# Designing a minibinder against quinol monooxygenase YgiN

A lone arginine on a β-strand is the only positively charged residue at this site on the quinol monooxygenase YgiN from Actinomycetes. The rest of the site mixes acidic and nonpolar residues across helices, strands and loops.

Target sequence: MSLFVIAETRAAAGQEDRLRTALEGMIEPSLAEPGCISYQPFVDPNDPAHMVIVEEWTGGEALDEHFRTPHFEHVAKVLEEILAEPLVIRRLVAE

Starting minibinder, 90 residues: SREDERLMREFIEFQEKLERLYELSENNPDLRDFYDEMNSAGGDFLRDFESGALSPEELRKELRKLMTRLAIREAAVESDEEQAAESQSQ

Predicted starting complex, target first:
């Protein structure tokens, strides 16, 4: 059963372009991971500081591997510097 | 002050997440090590704030960084629990 994930980000004032660049940079490396089915960052049309990533993984093991990749470790450090609020990661449960 | 109240609420939220992490770490030494690191960092930042070495805005920024790291690690723990449950269904 695949695993759906939503990550929510909100950039600090003036950091919106850096956030978009950082998340855009995650697309290609994440899709190259064997367990990644989809990885889609979206910008809120009413708030450019607010971006959401909708993700689908083959399962929890794939998500664990994603968190250990160099590209994830790099983006996590960038997010620590530019987010106005803590990163939120949620799993979506079908029901 | 109102600023102090907001900062105290944010620090309480951090401590609440640490308590949950501590509970989850009971049989996971790597998670326990992570808890120790986060708890020590939070304590250092609070001490620096109380001594005047950190401003309220600086403390809030450092707490946000720690909370982001916590969110990532919590998601990894939840994935591990799902893996264990799937294995036991066989």
């Amino acid at each position: 059963m695949s695993l759906f994930v939503i990550a929510e980000t909100r950039a600090a004032a003036g950091q919106e372009d850096r956030l978009r660049t950082a998340l855009e940079g995650m697309i290609e490396p994440s899709l190259a991971e064997p367990g990644c089915i989809s990885y889609q960052p979206f910008v809120d049309p009413n708030d450019p500081a607010h971006m959401v990533i909708v993700e689908e993984w083959t399962g929890g093991e794939a998500l664990d591997e994603h968190f250990r990749t160099p590209h994830f470790e790099h983006v996590a450090k960038v997010l620590e510097e530019i987010l106005a609020e803590p990163l939120v990661i949620r799993r979506l449960v079908a029901e | 002050s109102r600023e102090d109240e907001r900062l105290m609420r944010e620090f309480i939220e951090f401590q609440e997440k640490l308590e949950r992490l501590y509970e989850l770490s009971e049989n996971n030494p790597d998670l326990r090590d992570f808890y120790d690191e986060m708890n020590s960092a939070g304590g250092d930042f609070l001490r620096d704030f109380e001594s005047g070495a950190l401003s309220p805005e600086e403390l809030r920024k450092e707490l946000r960084k720690l909370m982001t790291r916590l969110a990532i690690r919590e998601a990894a723990v939840e994935s591990d629990e799902e893996q264990a449950a799937e294995s036991q269904s066989q």

All structures and outcomes here are computed predictions, and none has been confirmed by experiment. Each variant is built on the best design so far, the incumbent, and compared with it. Changes are always to the binder and lie in its third helix unless noted.

## R to Q at position 64, I to M at 72, A to E at 76, D to N at 80

This variant is dropped, as it is predicted to bind worse than the start. Neither design settles into a reliable placement on the target, so contacts cannot explain the difference.

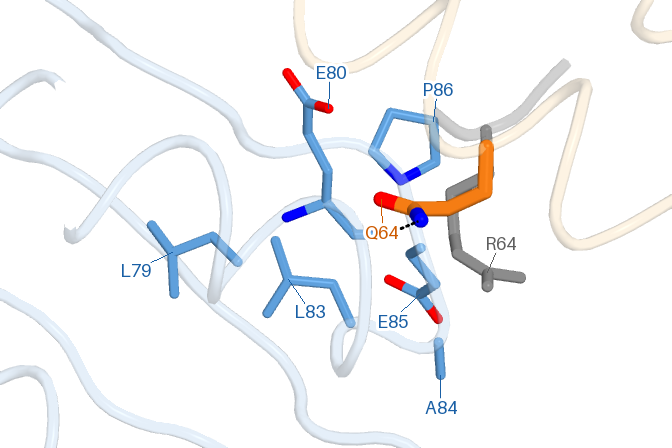
R to Q at position 64 near target L83, A84, E85 and P86, with the old side chain gray, the new one orange and target residues blue. These views use one predicted model apiece and draw its polar contacts as dashes; a bond that most other predictions lack is treated as absent in the text.

## S to T at position 79

The predicted effect on binding is strongly favorable, and this variant becomes the incumbent. The binder now docks convincingly, with T79 against target R91. Threonine keeps serine's hydroxyl and adds a methyl group, which may supply enough packing to favor one placement.

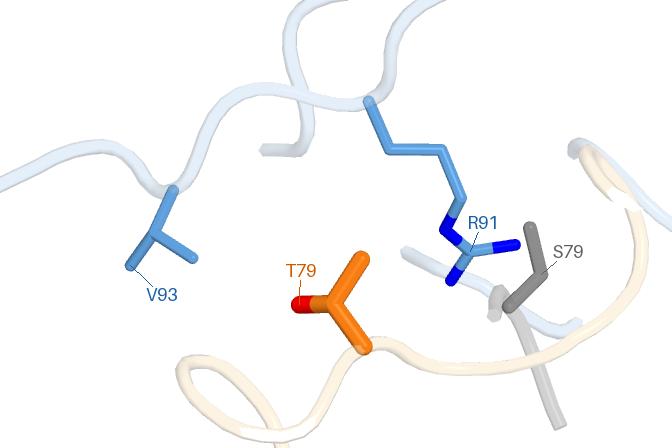
S to T at position 79 near target R91 and V93, with the old binder laid onto the new pose.

## E to R at position 5, L to Q at 46, A to K at 53, E to L at 82

Computed against the incumbent, the outcome is strongly negative for binding. The docking becomes uncertain again. Only E82 had steady contacts, forming a salt bridge with target R91 and resting on V93. Their loss may matter here, but the other changes, in the first two helices and a loop, could also disturb the binder.

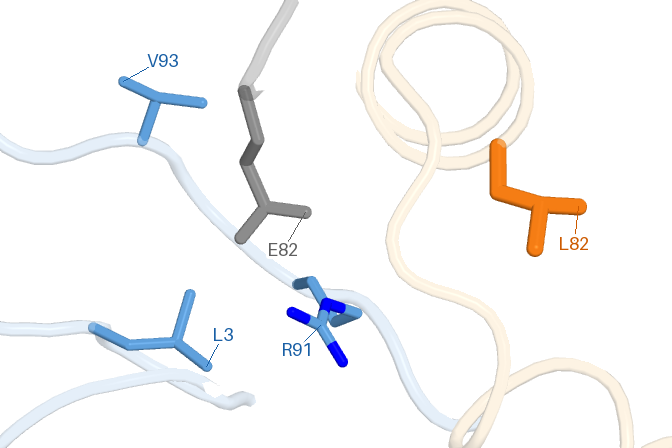
E to L at position 82 near target L3, R91 and V93, with the variant laid onto the earlier design's pose.

## R to Q at position 64, M to L at 67, R to H at 69, E to D at 78

This variant is set aside, with weaker predicted binding. Q64 stays on target E85 and P86 and adds a hydrogen bond to the L83 backbone, while L67 covers P86 as methionine did. H69 and D78, like their predecessors, only graze the target. The likelier cost lies elsewhere: binder K65 and E82 lose their salt bridges with target E81 and R91.

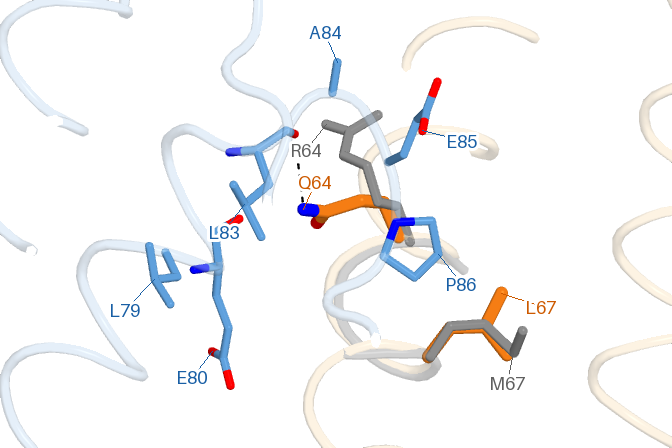
R to Q at position 64 and M to L at 67, near target L83, E85 and P86.

## A to Q at position 76

The modelled effect on binding is strongly unfavorable. A76 lay against target F67, and with glutamine there the binder has no dependable pose. The longer, polar side chain may be hard to accommodate in this incumbent's arrangement.

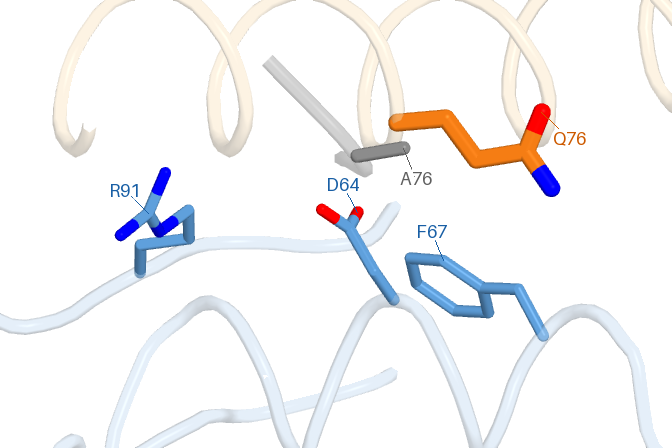
A to Q at position 76 near target D64, F67 and R91.

## R to E at position 6, F to A at 11, R to V at 64, A to Q at 76

Against the incumbent, the computed outcome is positive for binding, and all these changes carry forward. V64 extends arginine's contact with target E85 and P86 to L83 and A84, suggesting that a compact nonpolar group suits this loop. Positions 6 and 11, in the first helix, make no lasting target contact.

The interface also shifts. Binder T79 gains target G60, D64 and a hydrogen bond to R91, while binder I72 leaves F67, A75 loses its backbone bond to R91, and E82 leaves V93. Q76 now rests on target F67, so its earlier cost evidently depends on context.

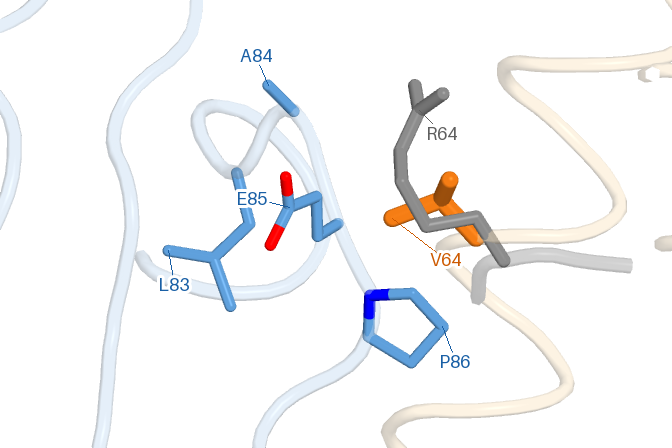
R to V at position 64 near target L83, A84, E85 and P86.

## R to E at position 69, A to D at 71, D to H at 80

This variant is dropped for poorer predicted binding. H80 replaces a like-charge pairing with a hydrogen bond to target D64, but E69 creates a new such pairing with target E80. D71 puts a charge beside nonpolar target P86 and L87, and binder V64 loses target L83. Together these may outweigh the gains, which include a salt bridge from binder E78 to target R91.

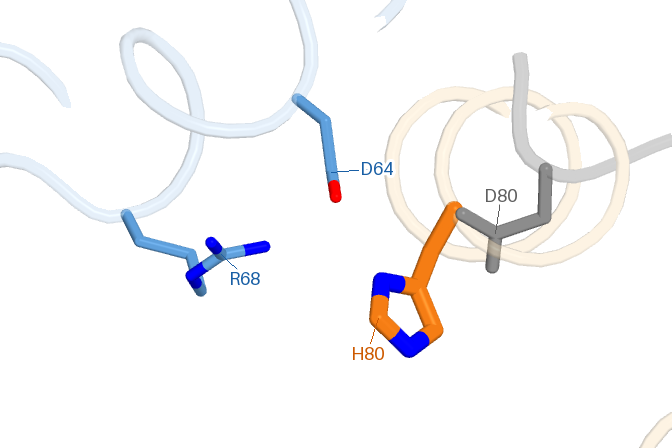
D to H at position 80 near target D64 and R68.

## A to V at position 71, T to F at 79, Q to Y at 83

The predicted effect on binding is about null, and the incumbent stays. V71 packs on target L87 and I89, which alanine only brushed. F79 keeps target D64 but gives up G60 and the hydrogen bond to R91, and Y83 retains only a glancing contact with E61. Binder E82 also loses its salt bridge. Gains and losses plausibly cancel.

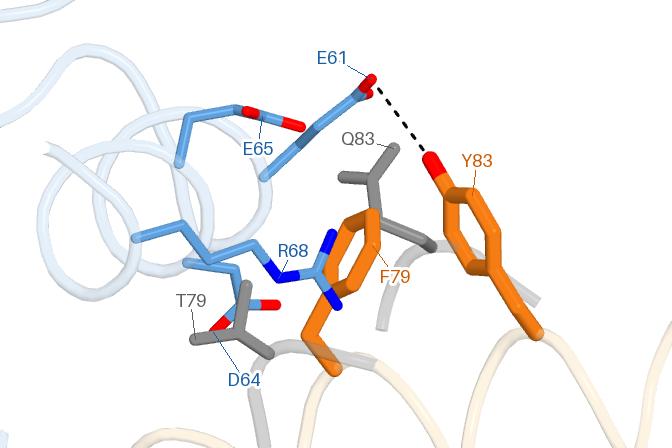
T to F at position 79 and Q to Y at 83 near target E61 and D64, with the old binder laid onto the new pose.

## K to R at position 65, R to E at 69, A to K at 75, Q to D at 83

Compared with the incumbent, the computed outcome is strongly negative for binding. R65 lacks lysine's salt bridge with target E81, while E69 and D83 bring negative charge close to target E80 and D64. K75 keeps alanine's contacts with target F67 and I89, and both K75 and D83 add hydrogen bonds to the target backbone. These apparently cannot offset the poorer charge matching.

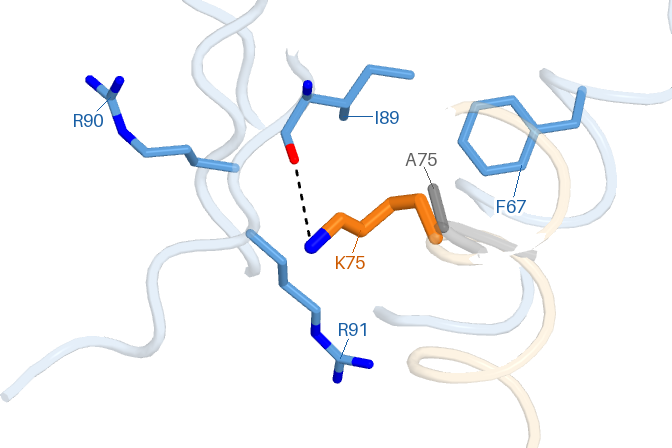
A to K at position 75 near target F67, I89 and R91.

## A to V at position 71, I to L at 72, E to H at 78, D to L at 80

This variant is predicted to bind worse and is dropped. V71 again reaches target L87 and I89, L72 adds target A76, and L80 removes a like-charge pairing with target D64. Position 78 loses its backbone hydrogen bond to target R91, but binder A75 gains one. The contacts do not readily explain the decline.

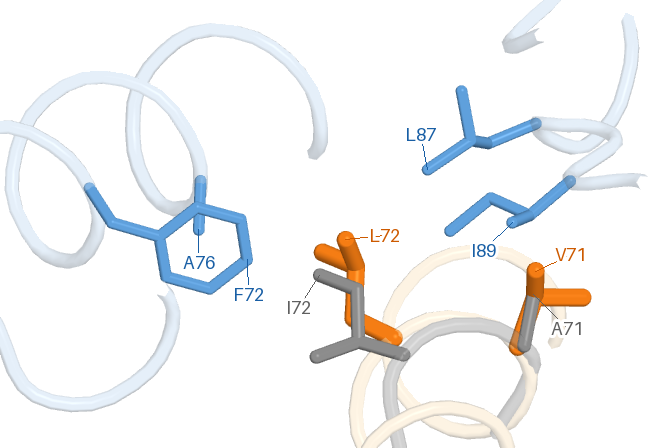
I to L at position 72 and A to V at 71, near target F72, A76, L87 and I89.

## E to L at position 10

The predicted effect on binding is favorable, making this the new incumbent. Glutamate at this first-helix position had no stable contact, whereas leucine reaches target P86. Covering the nonpolar proline ring probably helps, as may a new salt bridge between binder R69 and target E80.

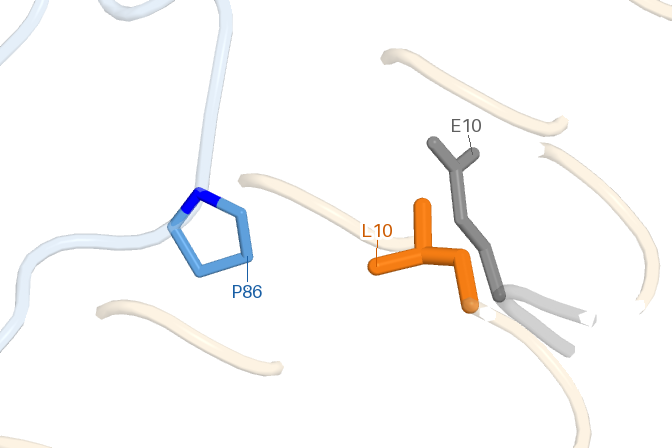
E to L at position 10 beside target P86.

## L to F at position 10, V to T at 64, K to L at 65, Q to K at 83

Computed against the incumbent, binding is much weaker. F10 still covers target P86, but T64 loses A84, and L65 trades the salt bridge with E81 for packing on E80. K83 gives up glutamine's packing and hydrogen bond at target G60. Losses at both ends of the interface probably add up.

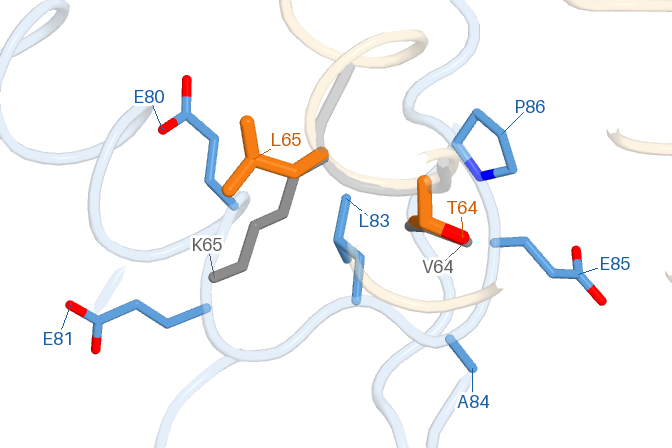
V to T at position 64 and K to L at 65, near target E80, E81, A84 and P86.

## A to S at position 71, T to E at 79, E to D at 82

This variant is not kept, since its predicted binding is weaker. S71 bonds to the target L87 backbone, and both E79 and D82 form salt bridges with R91. However, position 79 stops packing on target D64, position 82 stops packing on R91, and binder R69 loses its salt bridge. Extra charge around the arginine seems a poor exchange for close fit.

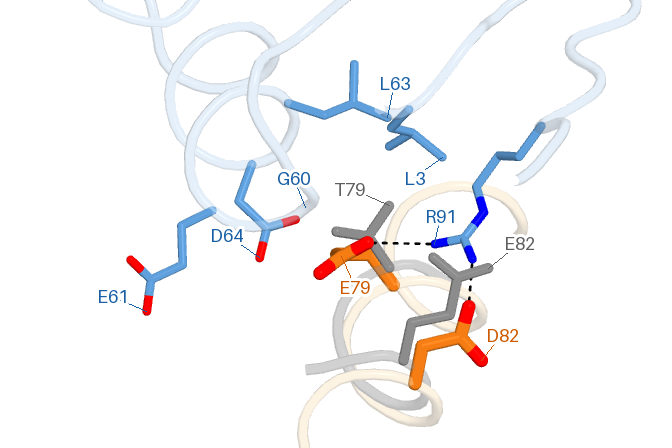
T to E at position 79 and E to D at 82, near target G60, D64 and R91.

## I to F at position 72, E to Q at 78, E to F at 82

The modelled effect on binding is unfavorable. The new ring at 72 adds target I89 to isoleucine's contacts with target F72, A76 and L87, and Q78 makes a backbone hydrogen bond to R91. F82, though, only skims target G60 and R91. It surrenders glutamate's salt bridge with little packing in return, a plausible cost alongside the broken link between binder R69 and target E80.

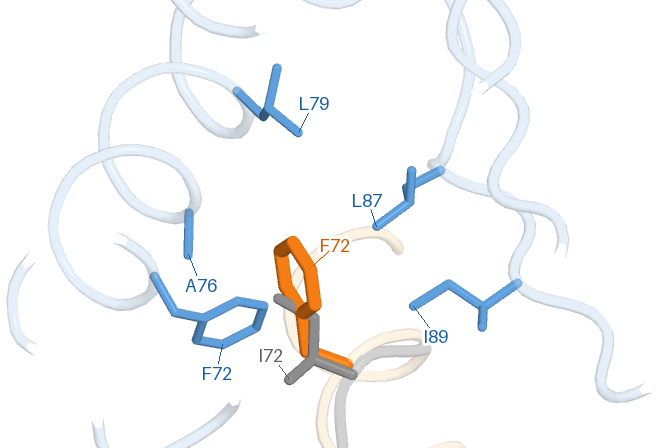
I to F at position 72 near target F72, A76, L87 and I89.

## L to E at position 46, R to K at 69, D to Q at 80

Relative to the incumbent, the computed outcome is positive for binding, and this variant takes over. K69 preserves the salt bridge with target E80, and second-helix position 46 stays off the interface. Q80 turns a like-charge pairing with target D64 into a hydrogen bond. That is the most evident explanation, though it is not tested alone.

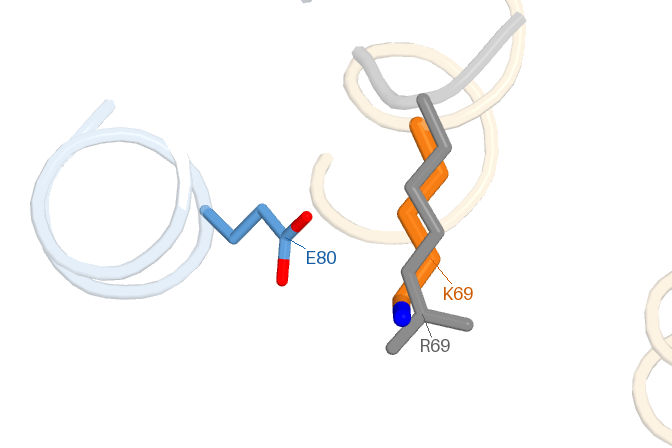
R to K at position 69 beside target E80.

## T to V at position 68

This variant is dropped, as it is expected to bind worse. Valine has nearly threonine's shape and still packs on target E80 and L87, but it cannot hydrogen-bond to the L87 backbone. This single change points to the hydroxyl as a useful anchor, although binder E78 also slips off target R91.

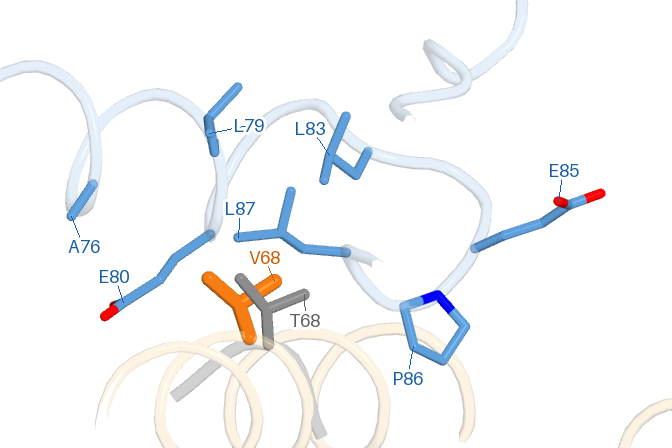
T to V at position 68 near target E80 and L87.

## I to R at position 12, E to R at 13, E to L at 82, Q to A at 83

The predicted effect on binding is favorable, and the changes are kept. L82 exchanges the salt bridge with target R91 for packing on L3 and G60, while the smaller A83 still meets G60 and E61. Binder T79 gains target L63 and F67, suggesting closer seating, though Q80 loses its hydrogen bond. The new first-helix arginines form no steady target contacts. Leucine at 82 earlier accompanied a large loss, so its value may depend on the surrounding changes.

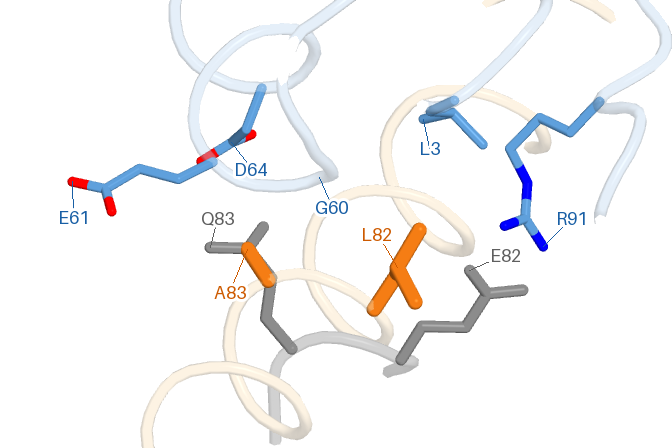
Q to A at position 83 and E to L at 82, near target L3, G60, E61 and R91.

## K to E at position 69, T to S at 79, L to I at 82

Computed against the incumbent, the outcome is flat for binding, so the incumbent remains. E69 replaces the salt bridge with a like-charge pairing at target E80, and S79 loses G60 and F67. Perhaps in compensation, I82 adds packing on target R91 and binder Q80 regains its bond to D64. Neither a positive charge at 69 nor the methyl at 79 appears indispensable in this context.

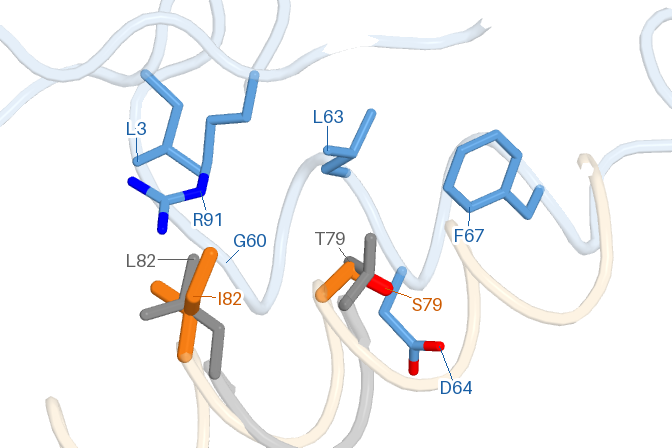
T to S at position 79 and L to I at 82, near target L3, G60, F67 and R91.

## The resulting design

The overall best is the variant that introduces R12, R13, L82 and A83. It also carries E6, L10, A11, E46, V64, K69, Q76, T79 and Q80. It has a confidently modelled interface and is predicted to bind far better than the start.

Final sequence: SREDEELMRLARRFQEKLERLYELSENNPDLRDFYDEMNSAGGDFERDFESGALSPEELRKELVKLMTKLAIREAQVETQELAAAESQSQ

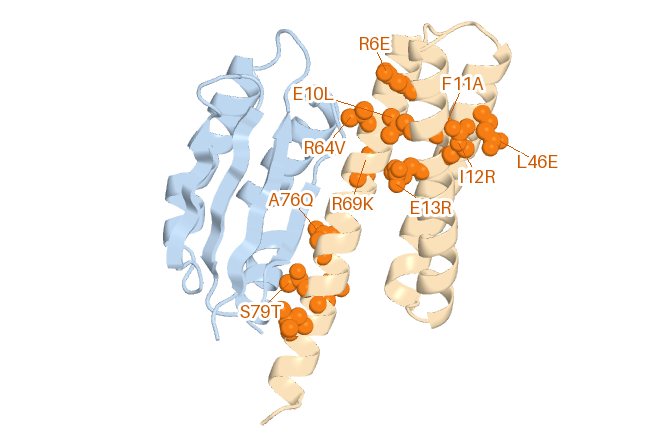
The whole final complex, with the target pale blue, the binder pale orange and side chains that differ from the start as orange spheres.

## What this target wants from a binder

The predictions favor one long helix laid across the site. At one end, nonpolar binder V64 and M67 cover the target loop around P86, helped by L10 from the first helix. Binder R60 and T68 hydrogen-bond to the backbone of target A84 and L87, while K65 and K69 pair with target E81 and E80.

In the middle, binder I72 meets target F72, A76 and L87. Binder A75, Q76 and T79 gather around target F67, and E78 supplies the salt bridge to R91. At the far end, the models favor an aliphatic side chain at 82 against target L3 and G60, accommodate a small one at 83, and place binder E86 on the backbone of target G60 and E61.

The clearest single-change support is for leucine at 10, a hydroxyl at 68 and, in the starting design, threonine at 79. Grouped changes argue more tentatively against losing lysine at 65, placing acids near target D64 or E80, and putting aromatic rings at 82 or 83. Added contacts alone do not ensure better predicted binding, and positions 76 and 82 show that a substitution needs judging in the design that carries it.